The target was a bacterial cyclodeaminase/cyclohydrolase domain-containing protein.

Target sequence: MNYKDIFDLILDENDFTVGGGSSSAIAGAMACGLIGMVANLSKGKEYGKTDEEYDTIIAKLNEYKAKFLQSCVEDNKAYLMIRDAYKLPKDTDEQKELRKAAIQNAGIEAAKVPLFNAQLNAKVNKIGTDLLDKSNPNCITDLQTGVDLSKVGIDAGIANVHANIPLIKDEKIVNDFKAQLAQI

Starting minibinder sequence: SSELEDDHQAEVRRLNRDLEVVEGLLAPVEADPGSPEKKVLFKVEFLVALVRFLAFERRVRDDPNPSAEILRGHDQLEGRIQRIADRFAAVQ

Co-folded model of the target and the binder:
Amino acid sequence: MNYKDIFDLILDENDFTVGGGSSSAIAGAMACGLIGMVANLSKGKEYGKTDEEYDTIIAKLNEYKAKFLQSCVEDNKAYLMIRDAYKLPKDTDEQKELRKAAIQNAGIEAAKVPLFNAQLNAKVNKIGTDLLDKSNPNCITDLQTGVDLSKVGIDAGIANVHANIPLIKDEKIVNDFKAQLAQI
Amino acid sequence: SSELEDDHQAEVRRLNRDLEVVEGLLAPVEADPGSPEKKVLFKVEFLVALVRFLAFERRVRDDPNPSAEILRGHDQLEGRIQRIADRFAAVQ
């Protein structure tokens, strides 16, 4: 199997369905998969949690993975919303004001997606970190990879919120985004 | 060891379930190839399955004595992944 050809097919730069704006959600989804695998391989053994506790973790990570997948959909919608706002006419003063409002509204919606991704990645990171001494030791590198991917997801989400902030002119809204980022 | 063998067998079962989910997301893409939403769901789920498979492949490679059954399970998973990729490529 040629992994490069398969990754090139999925991550085609000419197809923006999975793009850089979704990198936080993609990293989080991969982290959920790896950490969930480790939890599953820890069941039926004596690594510090009951099977019921591992099953609860797996269910939660499956829920978070589904939210990351939907977040990729929402990121694509926000990208199109920004693009469409910039296409609005600007020949009259009324048109200019409508266009300015549309760009700001698109920026607000576009910043919500990576904020959600960063916050969800922080939850995944905590689950993975808490498993480091309570899971199958044969999986330690896979667990550490999942933990590291969720950290990448946090950092990418924060960076993408900041990338959208310049579209938002309302300082109260900008300060609210910054305050939420500070809590991550 | 028998513990590593049990882990490998659990992963073969889980990865087959993951690829079943991926195949289920591919069918809507084949029916409506222009849908960005269906493509996003398929691509990200397939990417997650690929990462899980690569982790499994590495664990099998690091095992000094994997069973013939596990090696066949690995080869079958690899073939299934390639067929999913070929199906998706055909509608691009």
């Amino acid at each position: 199997m040629n992994y490069k050809d398969i990754f090139d097919l999925i991550l085609d730069e000419n197809d923006f369905t999975v793009g850089g704006g979704s990198s936080s959600a993609i990293a989080g989804a991969m982290a959920c998969g790896l950490i969930g695998m480790v939890a599953n391989l820890s069941k039926g053994k004596e690594y510090g949690k009951t099977d019921e506790e591992y099953d609860t973790i797996i269910a939660k990570l499956n829920e978070y993975k589904a939210k990351f997948l939907q977040s990729c959909v929402e990121d694509n919608k926000a990208y199109l919303m920004i693009r469409d706002a910039y296409k609005l006419p600007k020949d009259t003063d009324e048109q200019k004001e409508l266009r300015k409002a549309a760009i700001q509204n698109a920026g607000i919606e576009a910043a919500k997606v990576p904020l959600f991704n960063a916050q969800l990645n922080a939850k995944v990171n905590k689950i993975g970190t808490d498993l480091l001494d309570k899971s199958n030791p044969n999986c330690i590198t896979d667990l550490q990879t999942g933990v590291d991917l969720s950290k990448v997801g946090i950092d990418a989400g924060i960076a993408n919120v900041h990338a959208n902030i310049p579209l938002i002119k309302d300082e109260k809204i900008v300060n609210d985004f910054k305050a939420q980022l500070a809590q991550i | 060891s028998s513990e590593l063998e049990d882990d490998h067998q659990a992963e073969v079962r889980r990865l087959n379930r993951d690829l079943e989910v991926v195949e289920g997301l591919l069918a809507p893409v084949e029916a409506d190839p222009g849908s960005p939403e269906k493509k996003v769901l398929f691509k990200v789920e397939f990417l997650v399955a690929l990462v899980r498979f690569l982790a499994f492949e590495r664990r099998v490679r690091d095992d000094p004595n994997p069973s013939a059954e596990i090696l066949r399970g690995h080869d079958q998973l690899e073939g299934r992944i390639q067929r999913i990729a070929d199906r998706f490529a055909a509608v691009q």

All structures and binding effects described here were predicted by computer, and none was measured.

The first candidate changed the starting design, the initial baseline, by Lys43Gln in helix 2. The lysine formed a salt bridge with target Asp15, hydrogen-bonded to Thr17 and the Ile10 backbone, and touched Ile10 and Val18. The change was expected to leave affinity intact. Glutamine kept everything but the salt bridge, suggesting that the charge was dispensable. Lys43 stayed.

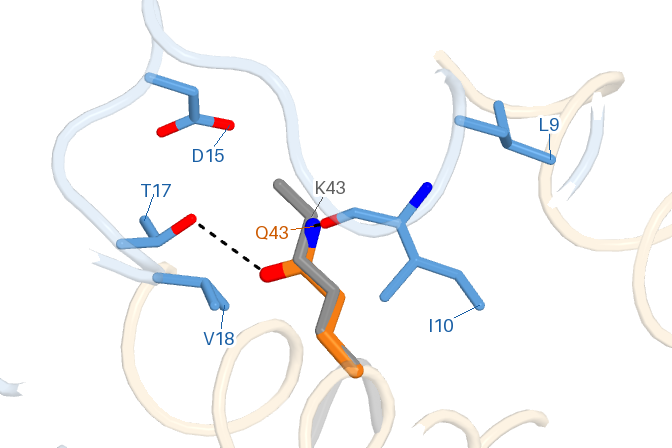
Lys43Gln is shown near target Ile10, Asp15, Thr17 and Val18, with the old side chain gray, the new one orange and target residues blue. In every panel, a dashed line is a polar contact in that particular model; the discussion ignores those that don't recur across predictions.

Glu78Leu, in binder helix 3, replaced a glutamate resting against target Met1. Predicted binding was equivalent to the baseline's. Leucine reached target Tyr3 as well as Met1, but the extra nonpolar contact brought no evident benefit and was not kept.

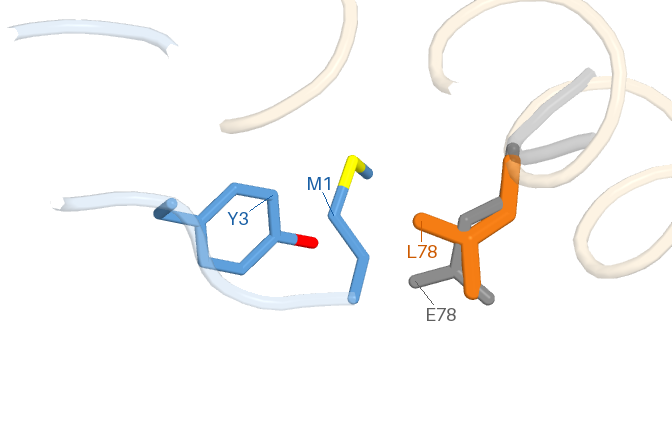
Glu78Leu is shown beside target Met1 and Tyr3.

Leu54Ile altered a helix 2 residue lying against target Tyr3 and Phe7. In this variant, the modelled association was about as strong as in the baseline. Isoleucine met both rings, although binder Leu50 lost touch with Phe7. Either hydrophobic shape apparently served, and leucine remained.

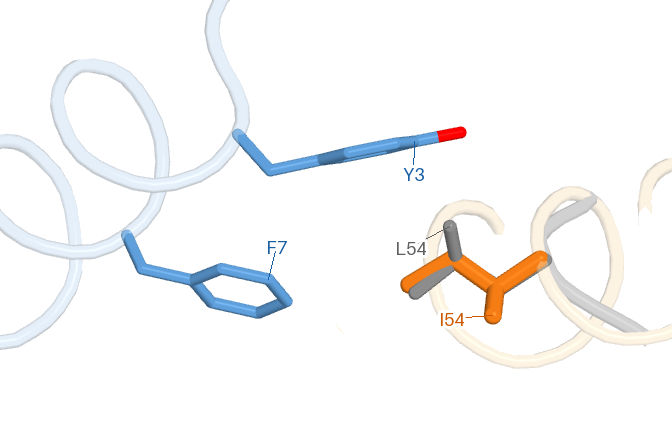
Leu54Ile is shown with target Tyr3 and Phe7.

Arg14Ile, in helix 1, replaced an arginine that only grazed target Asn62. Following this change, the complex was predicted to be far more stable. Isoleucine settled against target Met37 and Asn40, and binder Leu15 also reached Met37, while binder Asp7 and Leu50 lost packing contacts. Covering the methionine with nonpolar side chains probably outweighed those losses. This candidate became the baseline.

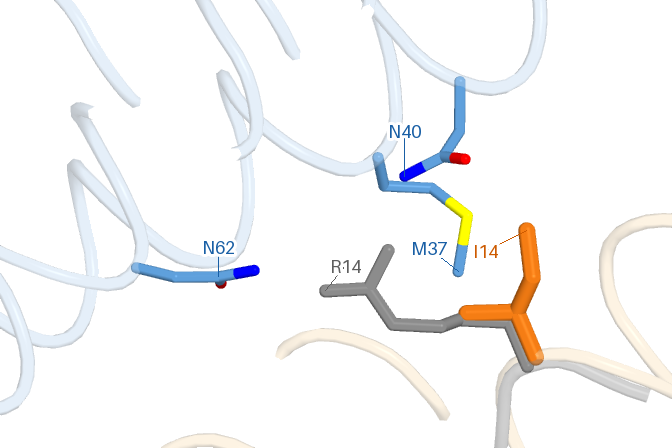
Arg14Ile is shown with target Met37, Asn40 and Asn62.

Phe88Trp enlarged a helix 3 ring that leaned on target Leu9. This form of the binder was predicted to grip far less tightly and was dropped. Tryptophan still touched Leu9, but binder Lys39 lost its salt bridge to target Asp15. The bulkier ring may have shifted how the binder sat.

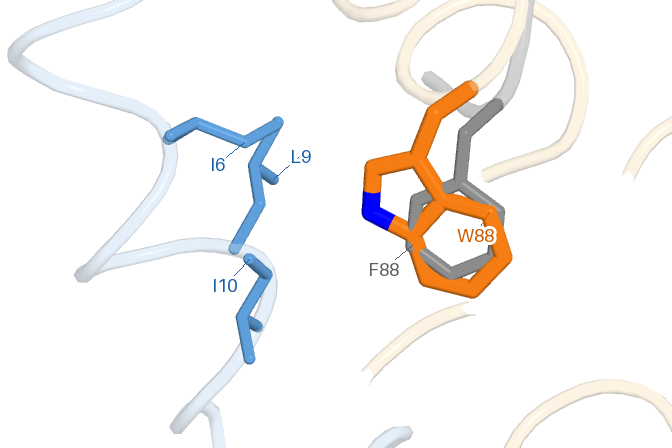
Phe88Trp is shown near target Ile6, Leu9 and Ile10.

Ala85Val, also in helix 3, added bulk where alanine touched target Ile6. It was computed to be strongly unfavorable for binding. Valine contacted target Tyr3 as well as Ile6, so no lost contact explained the result, though the branched side chain may have fitted this particular baseline poorly. Alanine stayed.

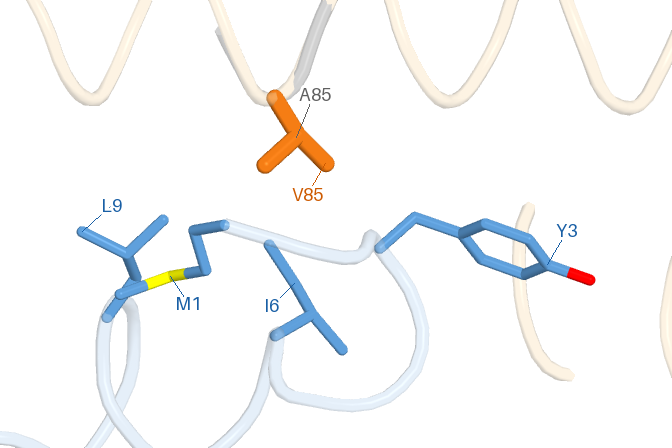
Ala85Val is shown with target Met1, Tyr3, Ile6 and Leu9.

Val48Leu lengthened a helix 2 side chain seated on target Ala29 and Met30. The change was expected to lower affinity sharply and was discarded. Leucine additionally reached target Lys65, while binder Arg52 lost its hydrogen bond to the target Gly33 backbone and approached the like-charged Lys65. Binder Leu47 also parted from target Met30. Leucine probably overfilled a snug site and displaced its neighbors.

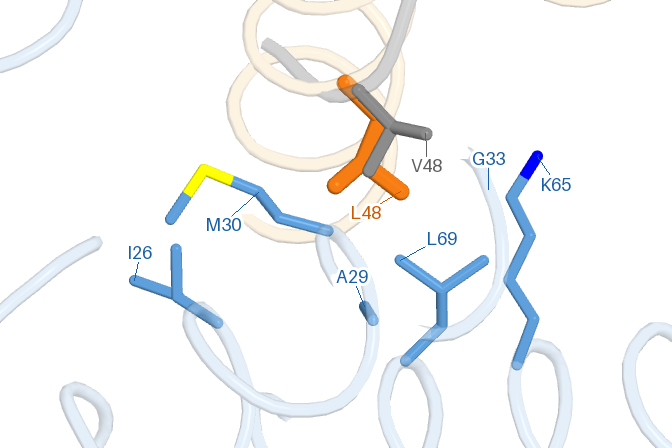
Val48Leu is shown among target Ala29, Met30, Gly33 and Lys65.

Ala55Lys put a charge in helix 2 where alanine had brushed target Leu34 and Asp142. Against the baseline, predicted binding was much weaker. Lysine formed a salt bridge with target Asp142 and a hydrogen bond with Thr145, but binder Arg58 lost its own bridge to Asp142, and binder Arg52 neared target Lys65. The lysine seemingly competed for an acid that already had a partner, and it was not retained.

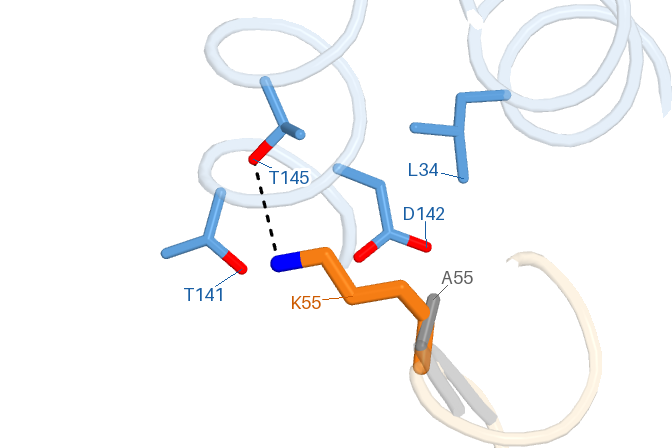
Ala55Lys is shown with target Leu34, Thr141, Asp142 and Thr145.

Phe53Val removed a helix 2 ring that lay against target Tyr3. In this variant, the modelled association was weaker than in the baseline. Valine scarcely reached Tyr3, so the loss of aromatic packing was the likely cause, although other contacts also shifted. Phenylalanine stayed.

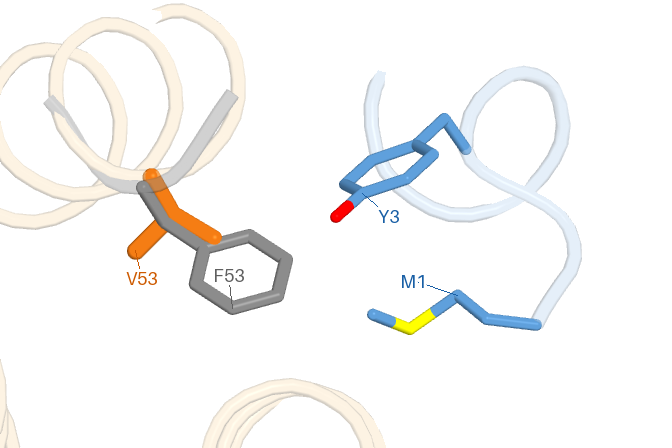
Phe53Val is shown beside target Met1 and Tyr3.

Arg52Lys replaced a helix 2 arginine that touched target Gly33 and Met37 and hydrogen-bonded to the Gly33 backbone. The resulting complex was predicted to be more stable. Lysine kept only the packing against Gly33, but binder Leu50, Phe53 and Leu54 gained contacts with target Ile6, Met1 and Phe7, respectively. The slimmer side chain may have let the helix seat its hydrophobic face better. Lys52 joined Ile14 in the baseline.

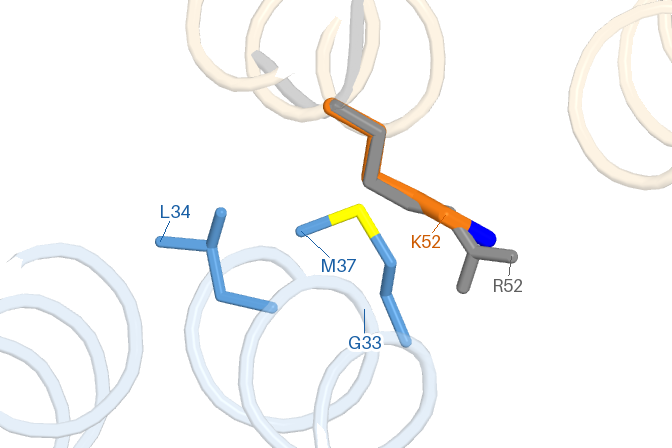
Arg52Lys is shown with target Gly33, Leu34 and Met37.

Pro36Val changed a helix 2 proline that only skimmed target Thr17 and Asn76. This form was predicted to grip just as tightly. Valine made the same marginal contacts, which probably explained the indifference, and the baseline stood.

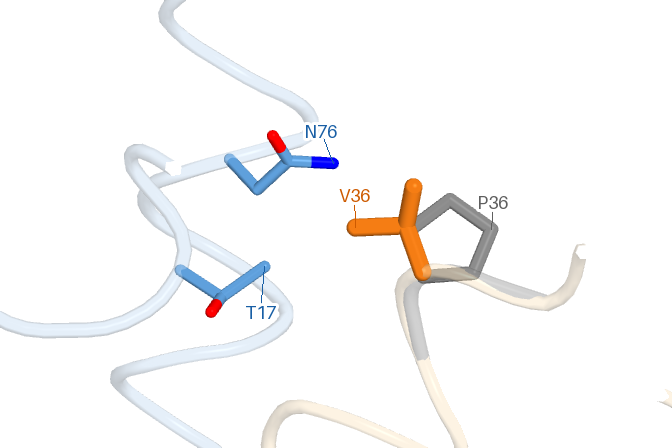
Pro36Val is shown near target Thr17 and Asn76.

Ala10Thr, in helix 1, replaced an alanine just within reach of target Leu41. It was computed to be neutral for binding. Both the threonine and binder Asp7 now rested on Leu41, but these contacts apparently added little. Alanine remained.

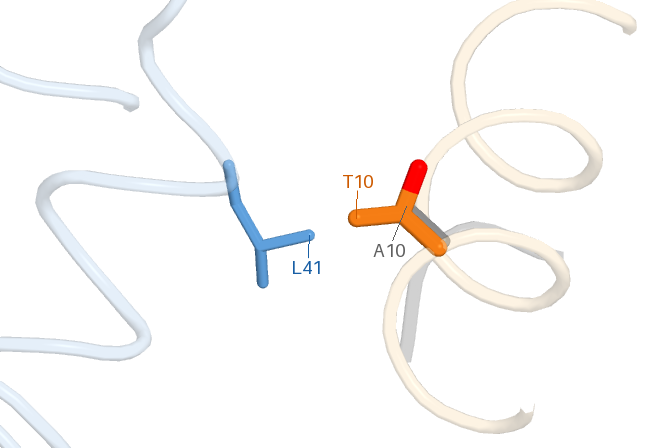
Ala10Thr is shown beside target Leu41.

Lys39Tyr replaced a helix 2 lysine that formed a salt bridge with target Asp15. The change was expected to lower affinity greatly. Tyrosine found no lasting partner, and target Ile10 lost both its backbone hydrogen bond with binder Lys43 and its contact with binder Phe46. The charge pair may have steadied this end of the helix, and Lys39 stayed.

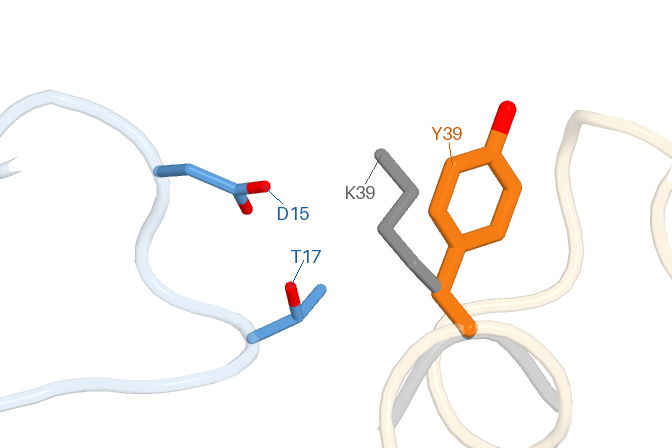
Lys39Tyr is shown with target Asp15 and Thr17.

The next candidate combined Pro36Val and Val40Ile in helix 2. The proline grazed target Thr17 and Asn76, while Val40 sat against target Thr17, Cys72 and Val73. Compared with the baseline, predicted binding was stronger. Ile40 kept those partners and added target Asn76, whereas binder Val36 remained peripheral. Since Pro36Val alone had been neutral, the gain probably came from isoleucine filling more space. Both changes entered the baseline.

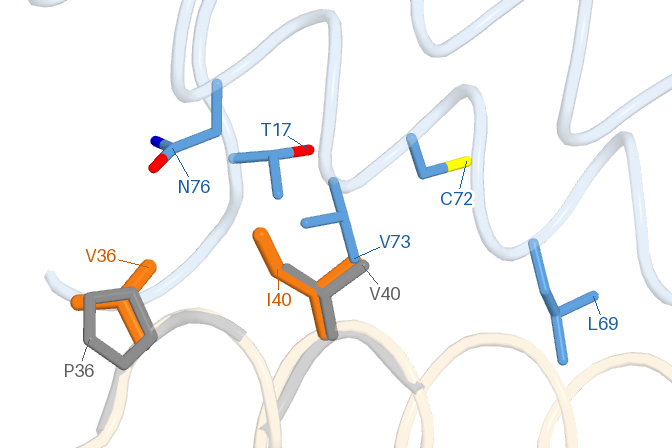
Val40Ile and Pro36Val are shown with target Thr17, Cys72, Val73 and Asn76.

Ala85Val was then tried on this baseline, where the helix 3 alanine still touched target Ile6. The modelled association was about as strong as without the change. Valine contacted Ile6 without reaching target Tyr3, and binder Leu47 and Phe88 gained contacts with target Ile10 while other nearby packing was lost. The contrast with its earlier penalty suggested that room for valine depended on the rest of the binder. Alanine was retained.

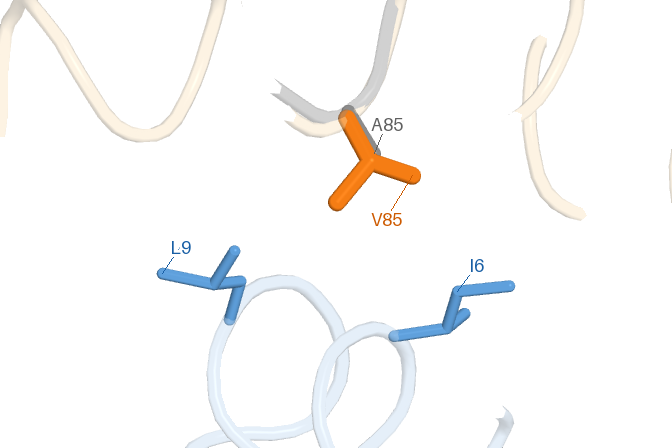
Ala85Val is shown beside target Ile6 and Leu9.

Val48Ser in helix 2 came together with Glu78Asp in helix 3. The valine rested on target Ala29 and Met30, and the glutamate on target Met1. Following these changes, the complex was predicted to be far less stable, and neither was kept. Serine hardly reached the valine's partners, while aspartate held on to Met1 and hydrogen-bonded to its backbone. Lost hydrophobic packing was a plausible cause, but neither change was tested alone.

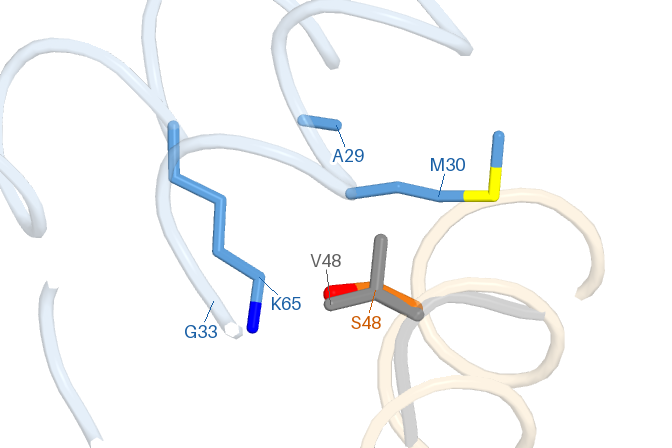
Val48Ser is shown among target Ala29, Met30, Gly33 and Lys65.

The best design overall carried Arg14Ile, Pro36Val, Val40Ile and Arg52Lys. It was predicted to bind far better than the start, with a confidently modelled interface.

Final sequence: SSELEDDHQAEVRILNRDLEVVEGLLAPVEADPGSVEKKILFKVEFLVALVKFLAFERRVRDDPNPSAEILRGHDQLEGRIQRIADRFAAVQ

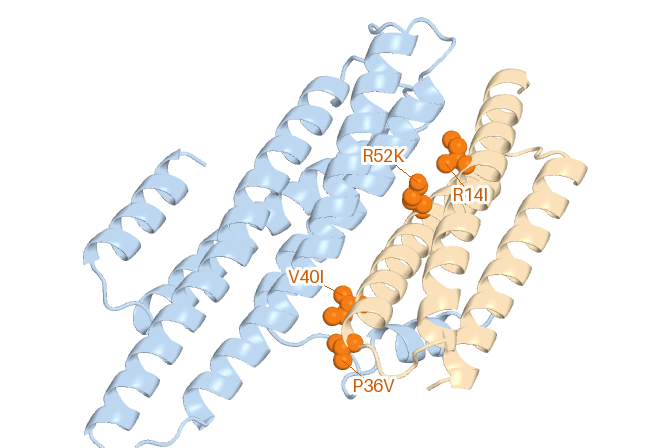
The final complex is shown with the target pale blue, the binder pale orange and the side chains that differ from the start as orange spheres.

For this target, the predictions favored a binder with a closely fitted hydrophobic face on helix 2. That meant isoleucine at position 40 against target Cys72, Val73 and Asn76, a compact valine at 48 against target Ala29 and Met30, an aromatic ring at 53 against target Tyr3, and leucine or isoleucine at 54 against target Tyr3 and Phe7. On the flanking helices, they favored isoleucine at 14 over target Met37 and phenylalanine at 88 beside target Leu9, with alanine the safer choice at 85.

Among the binder's charged positions, the predictions preferred lysine at 39, near target Asp15, and lysine over arginine at 52. The best model also paired binder Glu3 and Asp7 with target Lys45, binder Glu45 with target Lys65, and binder Arg58 and Arg59 with target Asp142. The predictions argued against extra bulk at binder positions 48 and 88, a small side chain at 53, tyrosine at 39 and a competing positive charge at 55.